Interviewer: The target is an excisionase-family DNA binding domain-containing protein from Brevibacterium: MSDSPMRPRAYSTTDAAKYLGISRHTLEAWRVQGRGPAYRRLGTGHAARAMYLVEDLDSWIDSLETVGGGR

The starting nanobody, numbered sequentially, is: QVQLVETGGGLVQAGGSLRLSCAASGSTSSIYSMGWFRQAPGKEREFVATIRWRSGRTYYADSVKGRFTISRDNGKNMVYLQMHSLKPEDTAIYYCAARVLDPETIKTVYRYWGQGTQVTVSS

Co-folded model of the target and the binder:
Amino acid sequence: MSDSPMRPRAYSTTDAAKYLGISRHTLEAWRVQGRGPAYRRLGTGHAARAMYLVEDLDSWIDSLETVGGGR
Amino acid sequence: QVQLVETGGGLVQAGGSLRLSCAASGSTSSIYSMGWFRQAPGKEREFVATIRWRSGRTYYADSVKGRFTISRDNGKNMVYLQMHSLKPEDTAIYYCAARVLDPETIKTVYRYWGQGTQVTVSS
């Protein structure tokens, strides 16, 4: 068994929301609405959890319009 | 609410250097990125540089690439713009701005702006 810690390439809903600078409840609402960044479900049954890959978070926010143009 | 305060502007000879600082306070957890913009007399405000708050990734306008460096302090709400090889064309009011993700429109916006700091480059 490896003792080396792994830095996550995926975030929980809470940490993904922090990464984006929004509330967890906003991100959860977006999932229900079919909006927001791509996510995966990990686990089985009704206990499956949403996880967000960092690359999907980055791709999604980079695709968004910036008000007033520019970066 | 986020407040931004710029410091470090001034008068400098062409070829010189200046370092601008921006202090962010308030509800800074909402910030996705910080940027520097500038506005010369009679011109529209233009993008200079931006840094992503969490990743540290940087982007620059072509006109300043190689001469300016945007950075931030680890764990602090401070952003810097190090300017080298300054030209008279760099003369402008420099603004710090904070970019947030607007959950209502699902767009990003530079919502918070400082009052600006004057940089004057004499020939």
């Amino acid at each position: 068994m490896s003792d080396s810690p792994m830095r996550p390439r995926a975030y929980s809903t809470t940490d993904a929301a922090k990464y984006l600078g929004i509330s967890r409840h906003t991100l959860e609402a977006w999932r229900v609405q079919g909006r927001g960044p791509a996510y995966r479900r990990l686990g089985t049954g009704h206990a499956a959890r949403a996880m967000y890959l960092v690359e999907d978070l980055d791709s999604w926010i980079d695709s968004l319009e910036t008000v007033g143009g520019g970066r | 609410q986020v407040q931004l305060v710029e410091t470090g502007g001034g008068l400098v000879q062409a070829g010189g250097s200046l370092r601008l600082s921006c202090a962010a306070s308030g509800s800074t957890s909402s910030i996705y990125s910080m940027g520097w913009f500038r506005q010369a007399p009679g011109k529209e405000r233009e993008f200079v540089a931006t840094i992503r708050w969490r990743s540290g990734r940087t982007y620059y306008a072509d006109s300043v690439k190689g001469r300016f460096t945007i950075s931030r302090d680890n764990g602090k709400n401070m952003v810097y713009l190090q300017m080298h090889s300054l030209k008279p064309e760099d003369t402008a009011i420099y603004y710090c701005a904070a970019r947030v993700l607007d959950p209502e429109t699902i767009k990003t916006v530079y919502r918070y702006w400082g009052q600006g700091t004057q940089v004057t480059v004499s020939s």

Designer: All structures and binding outcomes here come from computation, not measurement.

Interviewer: The first variant changes the binder's tyrosine 110 to leucine. What happens?

Designer: Tyr110, in CDR3, rests against the target's Thr66. The variant is far inferior to the starting design by the score. It has no reliable predicted pose, so I can only infer that leucine cannot replace the flat ring.

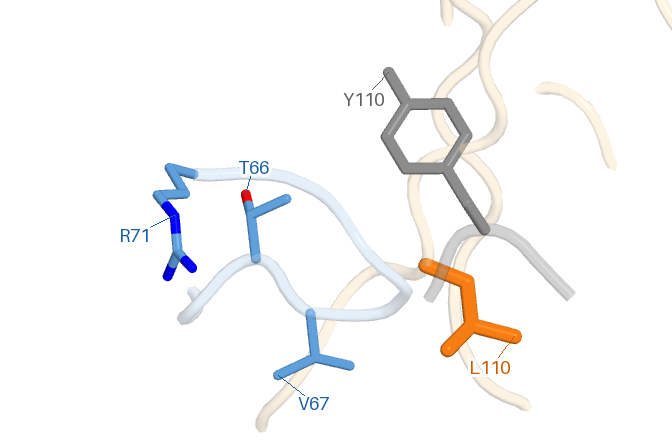
Tyrosine 110 to leucine near Thr66, Val67 and Arg71, with the old side chain gray, the new one orange and target residues blue. Each close-up shows one of several predicted models, with close polar atoms joined by dashes; the discussion ignores those that don't recur across predictions.

Interviewer: And arginine 99 to tyrosine?

Designer: This CDR3 arginine lies against the target's Arg71 and hydrogen-bonds to its backbone. The swap is expected to reduce affinity sharply. No convincing complex emerges, perhaps because a rigid ring crowds this spot.

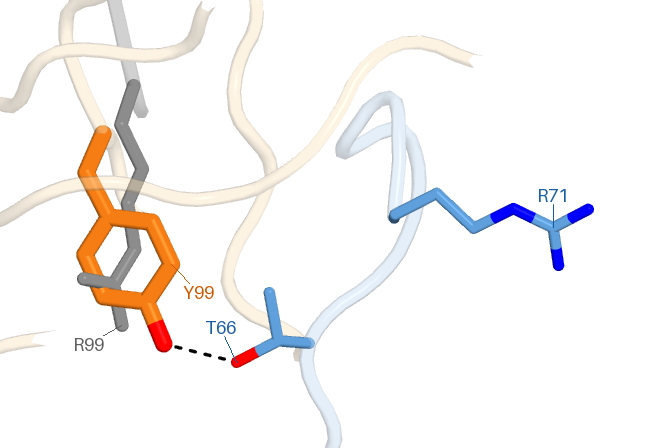
Arginine 99 to tyrosine, with the target's Thr66 and Arg71.

Interviewer: What about tyrosine 32 to tryptophan?

Designer: Tyr32, in CDR1, contacts the target's Ile61. The score is essentially unchanged. Tryptophan also reaches the target's Tyr19, whose backbone gains a hydrogen bond from the binder's Arg54, but these additions bring no evident benefit.

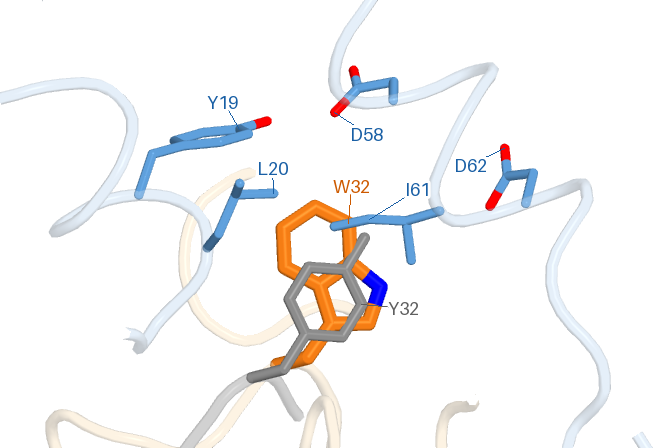
Tyrosine 32 to tryptophan, with the target's Tyr19, Leu20, Asp58, Ile61 and Asp62.

Interviewer: How does tyrosine 110 to arginine fare?

Designer: Again this replaces the ring against the target's Thr66, and the variant is much inferior by the score. Its placement is uncertain. Since both a hydrophobic and a charged replacement fare badly, tyrosine's shape probably matters.

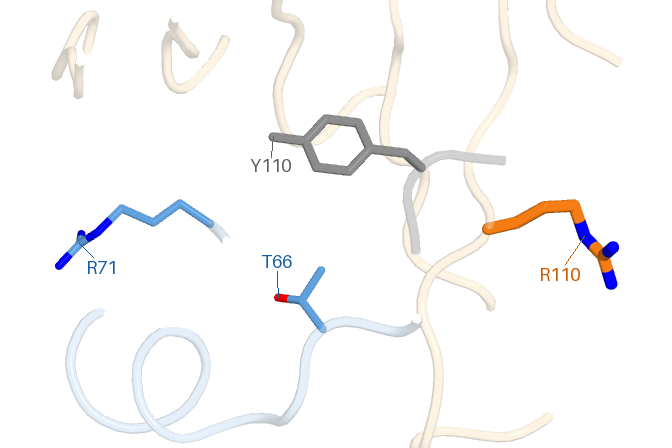
Tyrosine 110 to arginine, overlaid on the earlier design's pose, with the target's Thr66 and Arg71.

Interviewer: Serine 29 to arginine?

Designer: Ser29, in CDR1, only grazes the target's Gly21. Predicted affinity stays about level. Arginine brings its positive charge near the target's Lys18, while the binder's Tyr32 gains a hydrogen bond to the target's Asp62. These may offset each other.

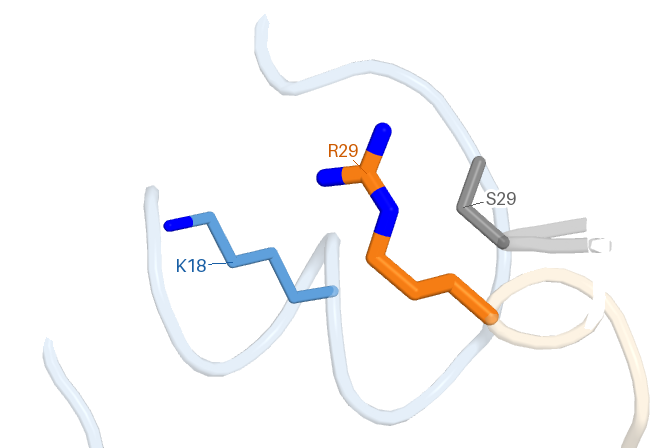
Serine 29 to arginine, with the target's Lys18.

Interviewer: What comes of lysine 107 to histidine?

Designer: Lys107, in CDR3, lies along the target's Glu65 and Val67, forming a salt bridge with the glutamate. We should expect reduced affinity. Histidine hardly reaches Glu65, and being shorter and mostly neutral, it likely cannot sustain the charge pair.

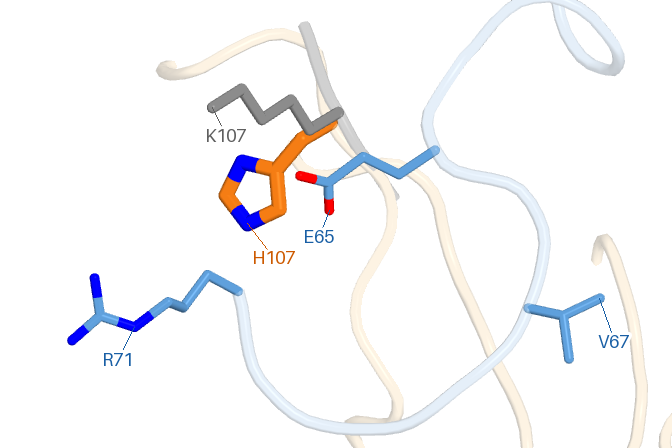
Lysine 107 to histidine, with the target's Glu65, Val67 and Arg71.

Interviewer: And isoleucine 106 to glycine?

Designer: This CDR3 isoleucine nestles among the target's Trp30, Arg35, Trp60 and Leu64. By the score, the variant is far inferior. No dependable pose remains. Glycine presumably empties a largely hydrophobic patch and loosens the loop.

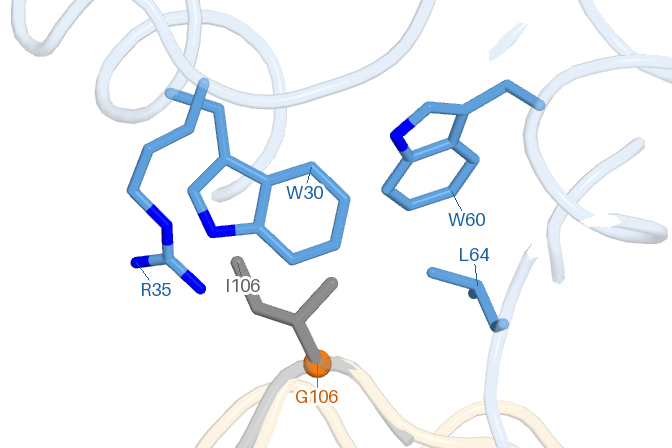
Isoleucine 106 to glycine, with the target's Trp30, Arg35, Trp60 and Leu64.

Interviewer: What does threonine 108 to serine do?

Designer: Thr108, also in CDR3, touches the target's Ile61, hydrogen-bonds to Thr66, and pairs backbone to backbone with Glu65 and Val67. The swap is expected to reduce affinity. Serine keeps the pairing and still touches Thr66, but loses that hydrogen bond and the Ile61 contact. The binder's Leu101 also leaves the target's Trp30. Threonine's methyl group may steady this stretch.

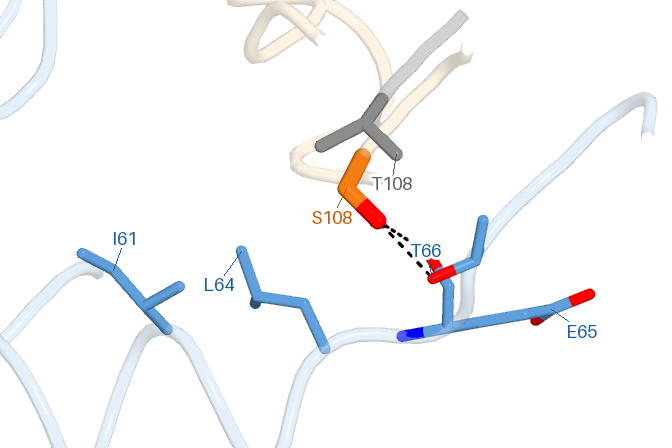
Threonine 108 to serine, with the target's Ile61, Leu64, Glu65 and Thr66.

Interviewer: Tyrosine 32 to isoleucine?

Designer: This replaces the ring against the target's Ile61. The variant is superior by the score and becomes the incumbent. Isoleucine only brushes the target's Leu20 and Ile61, but the binder's Arg52 now reaches Ile61. The binder's Thr108 trades Ile61 for Leu64 and adds a hydrogen bond to Glu65's backbone. A smaller side chain may let its neighbors settle better.

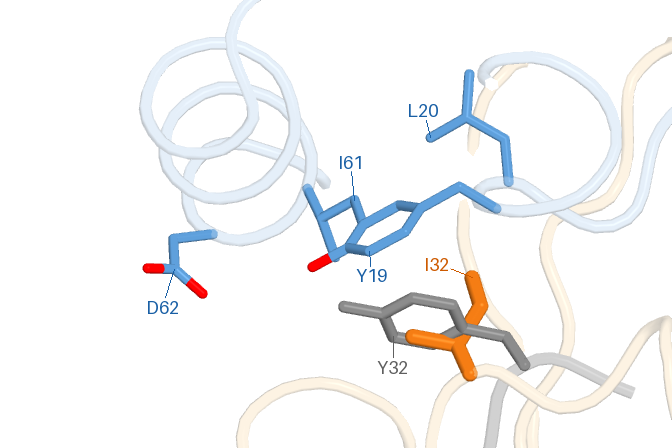
Tyrosine 32 to isoleucine, with the target's Tyr19, Leu20, Ile61 and Asp62.

Interviewer: On that background, what about leucine 101 to isoleucine?

Designer: Leu101, in CDR3, meets the target's Ile22, Trp30 and Trp60. The swap is expected to enhance affinity, so it joins Ile32 in the incumbent. Isoleucine gives up Trp30 but adds Leu20 and Leu64, suggesting that its earlier branch point suits this hydrophobic surface. The binder's Arg99 gains a hydrogen bond to the target's Thr66, while Thr108 loses its extra one to Glu65.

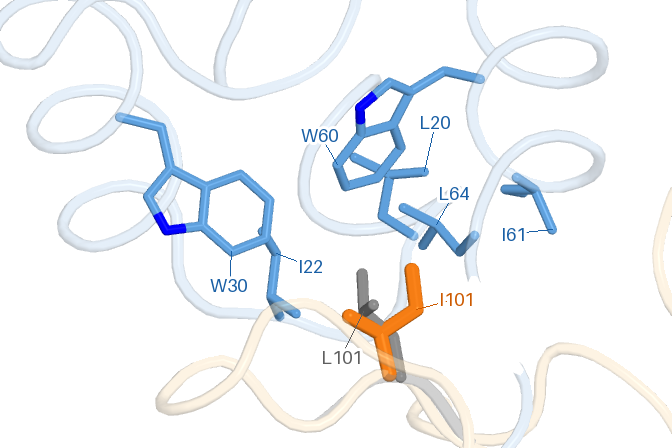
Leucine 101 to isoleucine, with the target's Leu20, Ile22, Trp30, Trp60, Ile61 and Leu64.

Interviewer: And valine 109 to glycine?

Designer: Val109, in CDR3, leans on the target's Val67. A large reduction in affinity is expected. Glycine only skims Thr66 and Val67, and the binder's Arg99 and Tyr110 both lose their hold on Thr66. Valine probably stiffens the segment that positions them.

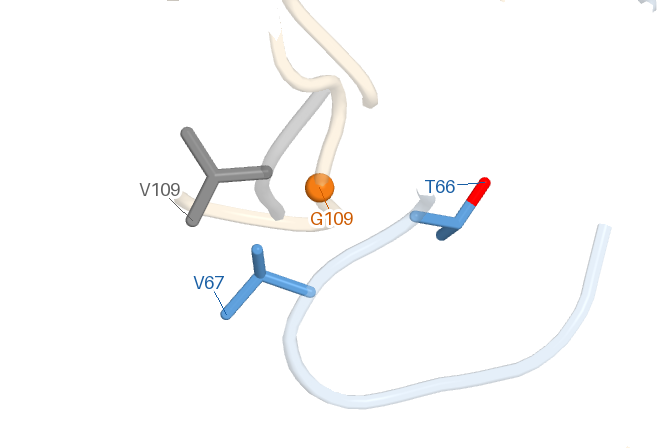
Valine 109 to glycine, with the target's Thr66 and Val67.

Interviewer: What happens with isoleucine 32 to tyrosine?

Designer: In the incumbent, Ile32 sits against the target's Leu20. Reverting is far inferior by the score. Tyrosine returns to the target's Ile61, and the binder's Arg52 loses its contact there. This supports a preference for a compact side chain, with either leucine or isoleucine at 101.

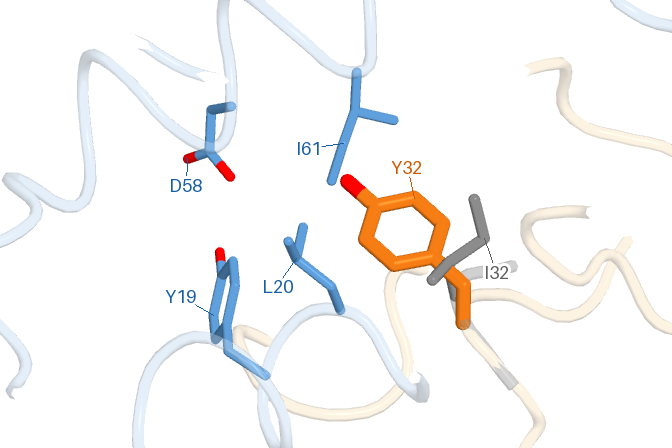
Isoleucine 32 to tyrosine, with the target's Tyr19, Leu20, Asp58 and Ile61.

Interviewer: Serine 30 to leucine?

Designer: Ser30, in CDR1, lightly touches the target's Leu20 and Gly21. The variant is comparable by the score, so the incumbent stays. Leucine merely grazes Gly21, apparently finding no pocket, and the binder's Arg99 loses its hydrogen bond to Thr66 at no evident cost.

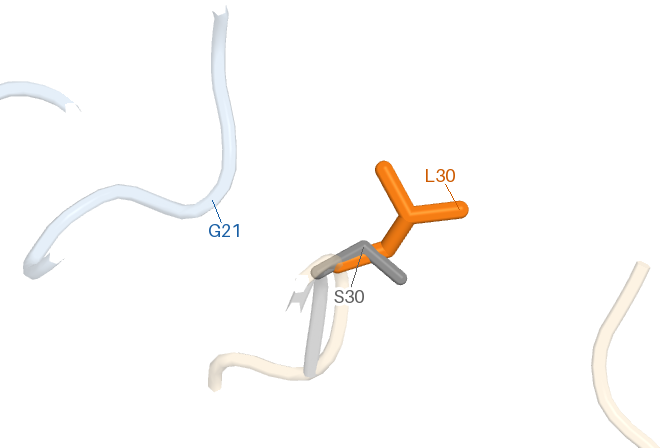
Serine 30 to leucine, with the target's Gly21.

Interviewer: How about isoleucine 101 to methionine?

Designer: Ile101 contacts the target's Leu20, Ile22, Trp60 and Leu64. Methionine is expected to reduce affinity greatly. It trades Leu20 for Trp30, and the binder's Ile32, Phe47 and Thr50 all gain contacts, so the contacts alone don't explain the drop. A flexible, unbranched chain may fit less snugly.

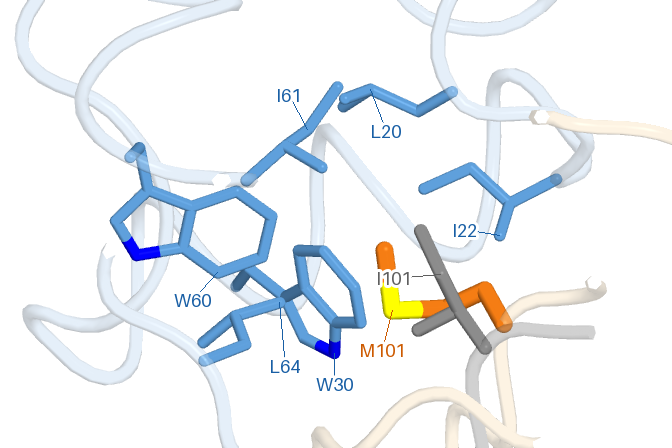
Isoleucine 101 to methionine, with the target's Leu20, Ile22, Trp30, Trp60, Ile61 and Leu64.

Interviewer: And serine 29 to threonine?

Designer: Ser29 now has glancing contact with the target's Lys18 and Gly21. Little change in affinity is expected. Threonine makes the same faint contacts. Given the arginine result too, this position seems peripheral.

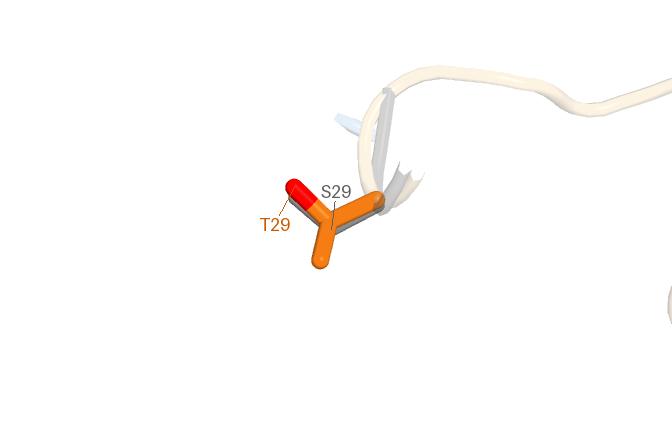
Serine 29 to threonine, with no target residue near enough to be drawn.

Interviewer: What does threonine 108 to arginine give?

Designer: Here Thr108 touches the target's Leu64, hydrogen-bonds to Thr66 and pairs with the backbones of Glu65 and Val67. The score makes this variant far inferior. Arginine keeps the pairing and adds hydrogen bonds to the backbones of Ile61, Asp62 and Leu64. However, the binder's Tyr110 loses the target's Thr66 and Arg71, and Arg99 loses its hydrogen bond to Thr66. Arginine's bulk likely displaces useful neighbors.

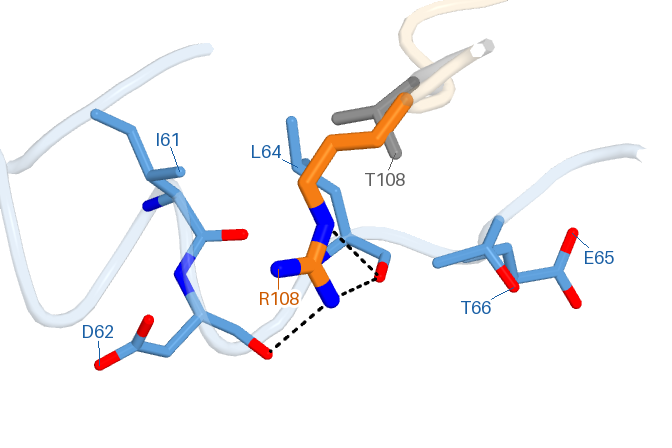
Threonine 108 to arginine, with the target's Ile61, Asp62, Leu64, Glu65 and Thr66.

Interviewer: And arginine 99 to alanine?

Designer: Arg99 currently hydrogen-bonds to the target's Thr66 and lies against Arg71. The swap is expected to enhance affinity, and it is kept. Alanine makes no lasting target contact, but the binder's framework Phe47 now meets the target's Gly70 and Arg71. The binder's Arg52 bonds to Arg71's backbone, giving up Ile61 and a salt bridge with Asp58, while Thr108 leaves Leu64. Removing bulk and positive charge may make room for the target's tail, which tyrosine would not.

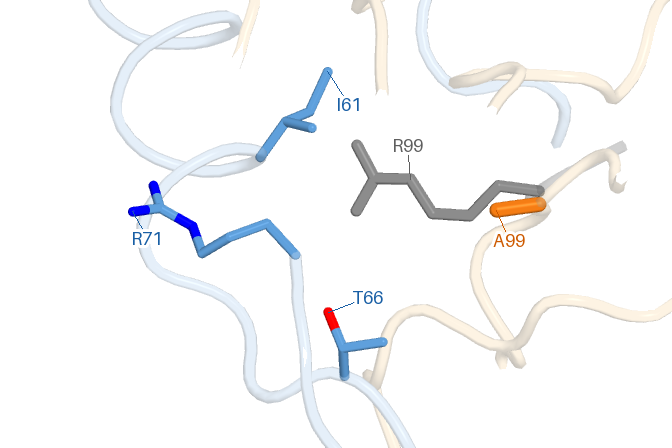
Arginine 99 to alanine, with the target's Ile61, Thr66 and Arg71.

Interviewer: Which design is best overall?

Designer: The one carrying Ile32, Ala99 and Ile101. It is far superior to the start by the score, with a confidently predicted interface.

Its sequence is: QVQLVETGGGLVQAGGSLRLSCAASGSTSSIISMGWFRQAPGKEREFVATIRWRSGRTYYADSVKGRFTISRDNGKNMVYLQMHSLKPEDTAIYYCAAAVIDPETIKTVYRYWGQGTQVTVSS

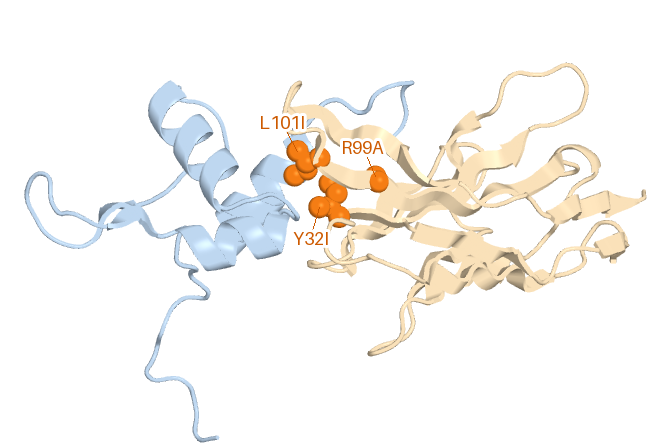
The final complex, with the target pale blue, the binder pale orange and the side chains that differ from the start as orange spheres.

Interviewer: What does this target want from a binder?

Designer: The predictions favor branched hydrophobic side chains on its helical surface: Ile101 against the target's Leu20, Trp60 and Leu64, Ile106 against Trp30, Arg35 and Trp60, and a compact Ile32 beside Leu20.

Along the target's loop from Glu65 to Arg71, they favor Lys107 for the salt bridge, Thr108 with its backbone pairing, Val109 against Val67, Tyr110 against Thr66 and Arg71, and a small residue at 99. In CDR2, Arg52 and Tyr59 engage the target's Asp62 and Arg54 binds the backbones of Lys18 and Tyr19, though these positions are untested. Binder positions 29 and 30 appear tolerant.

The predictions argue against glycine at 106 or 109, bulk at 99 or 108, large rings at 32 and methionine at 101. They also discourage replacing Lys107 or Tyr110, or trimming Thr108 to serine.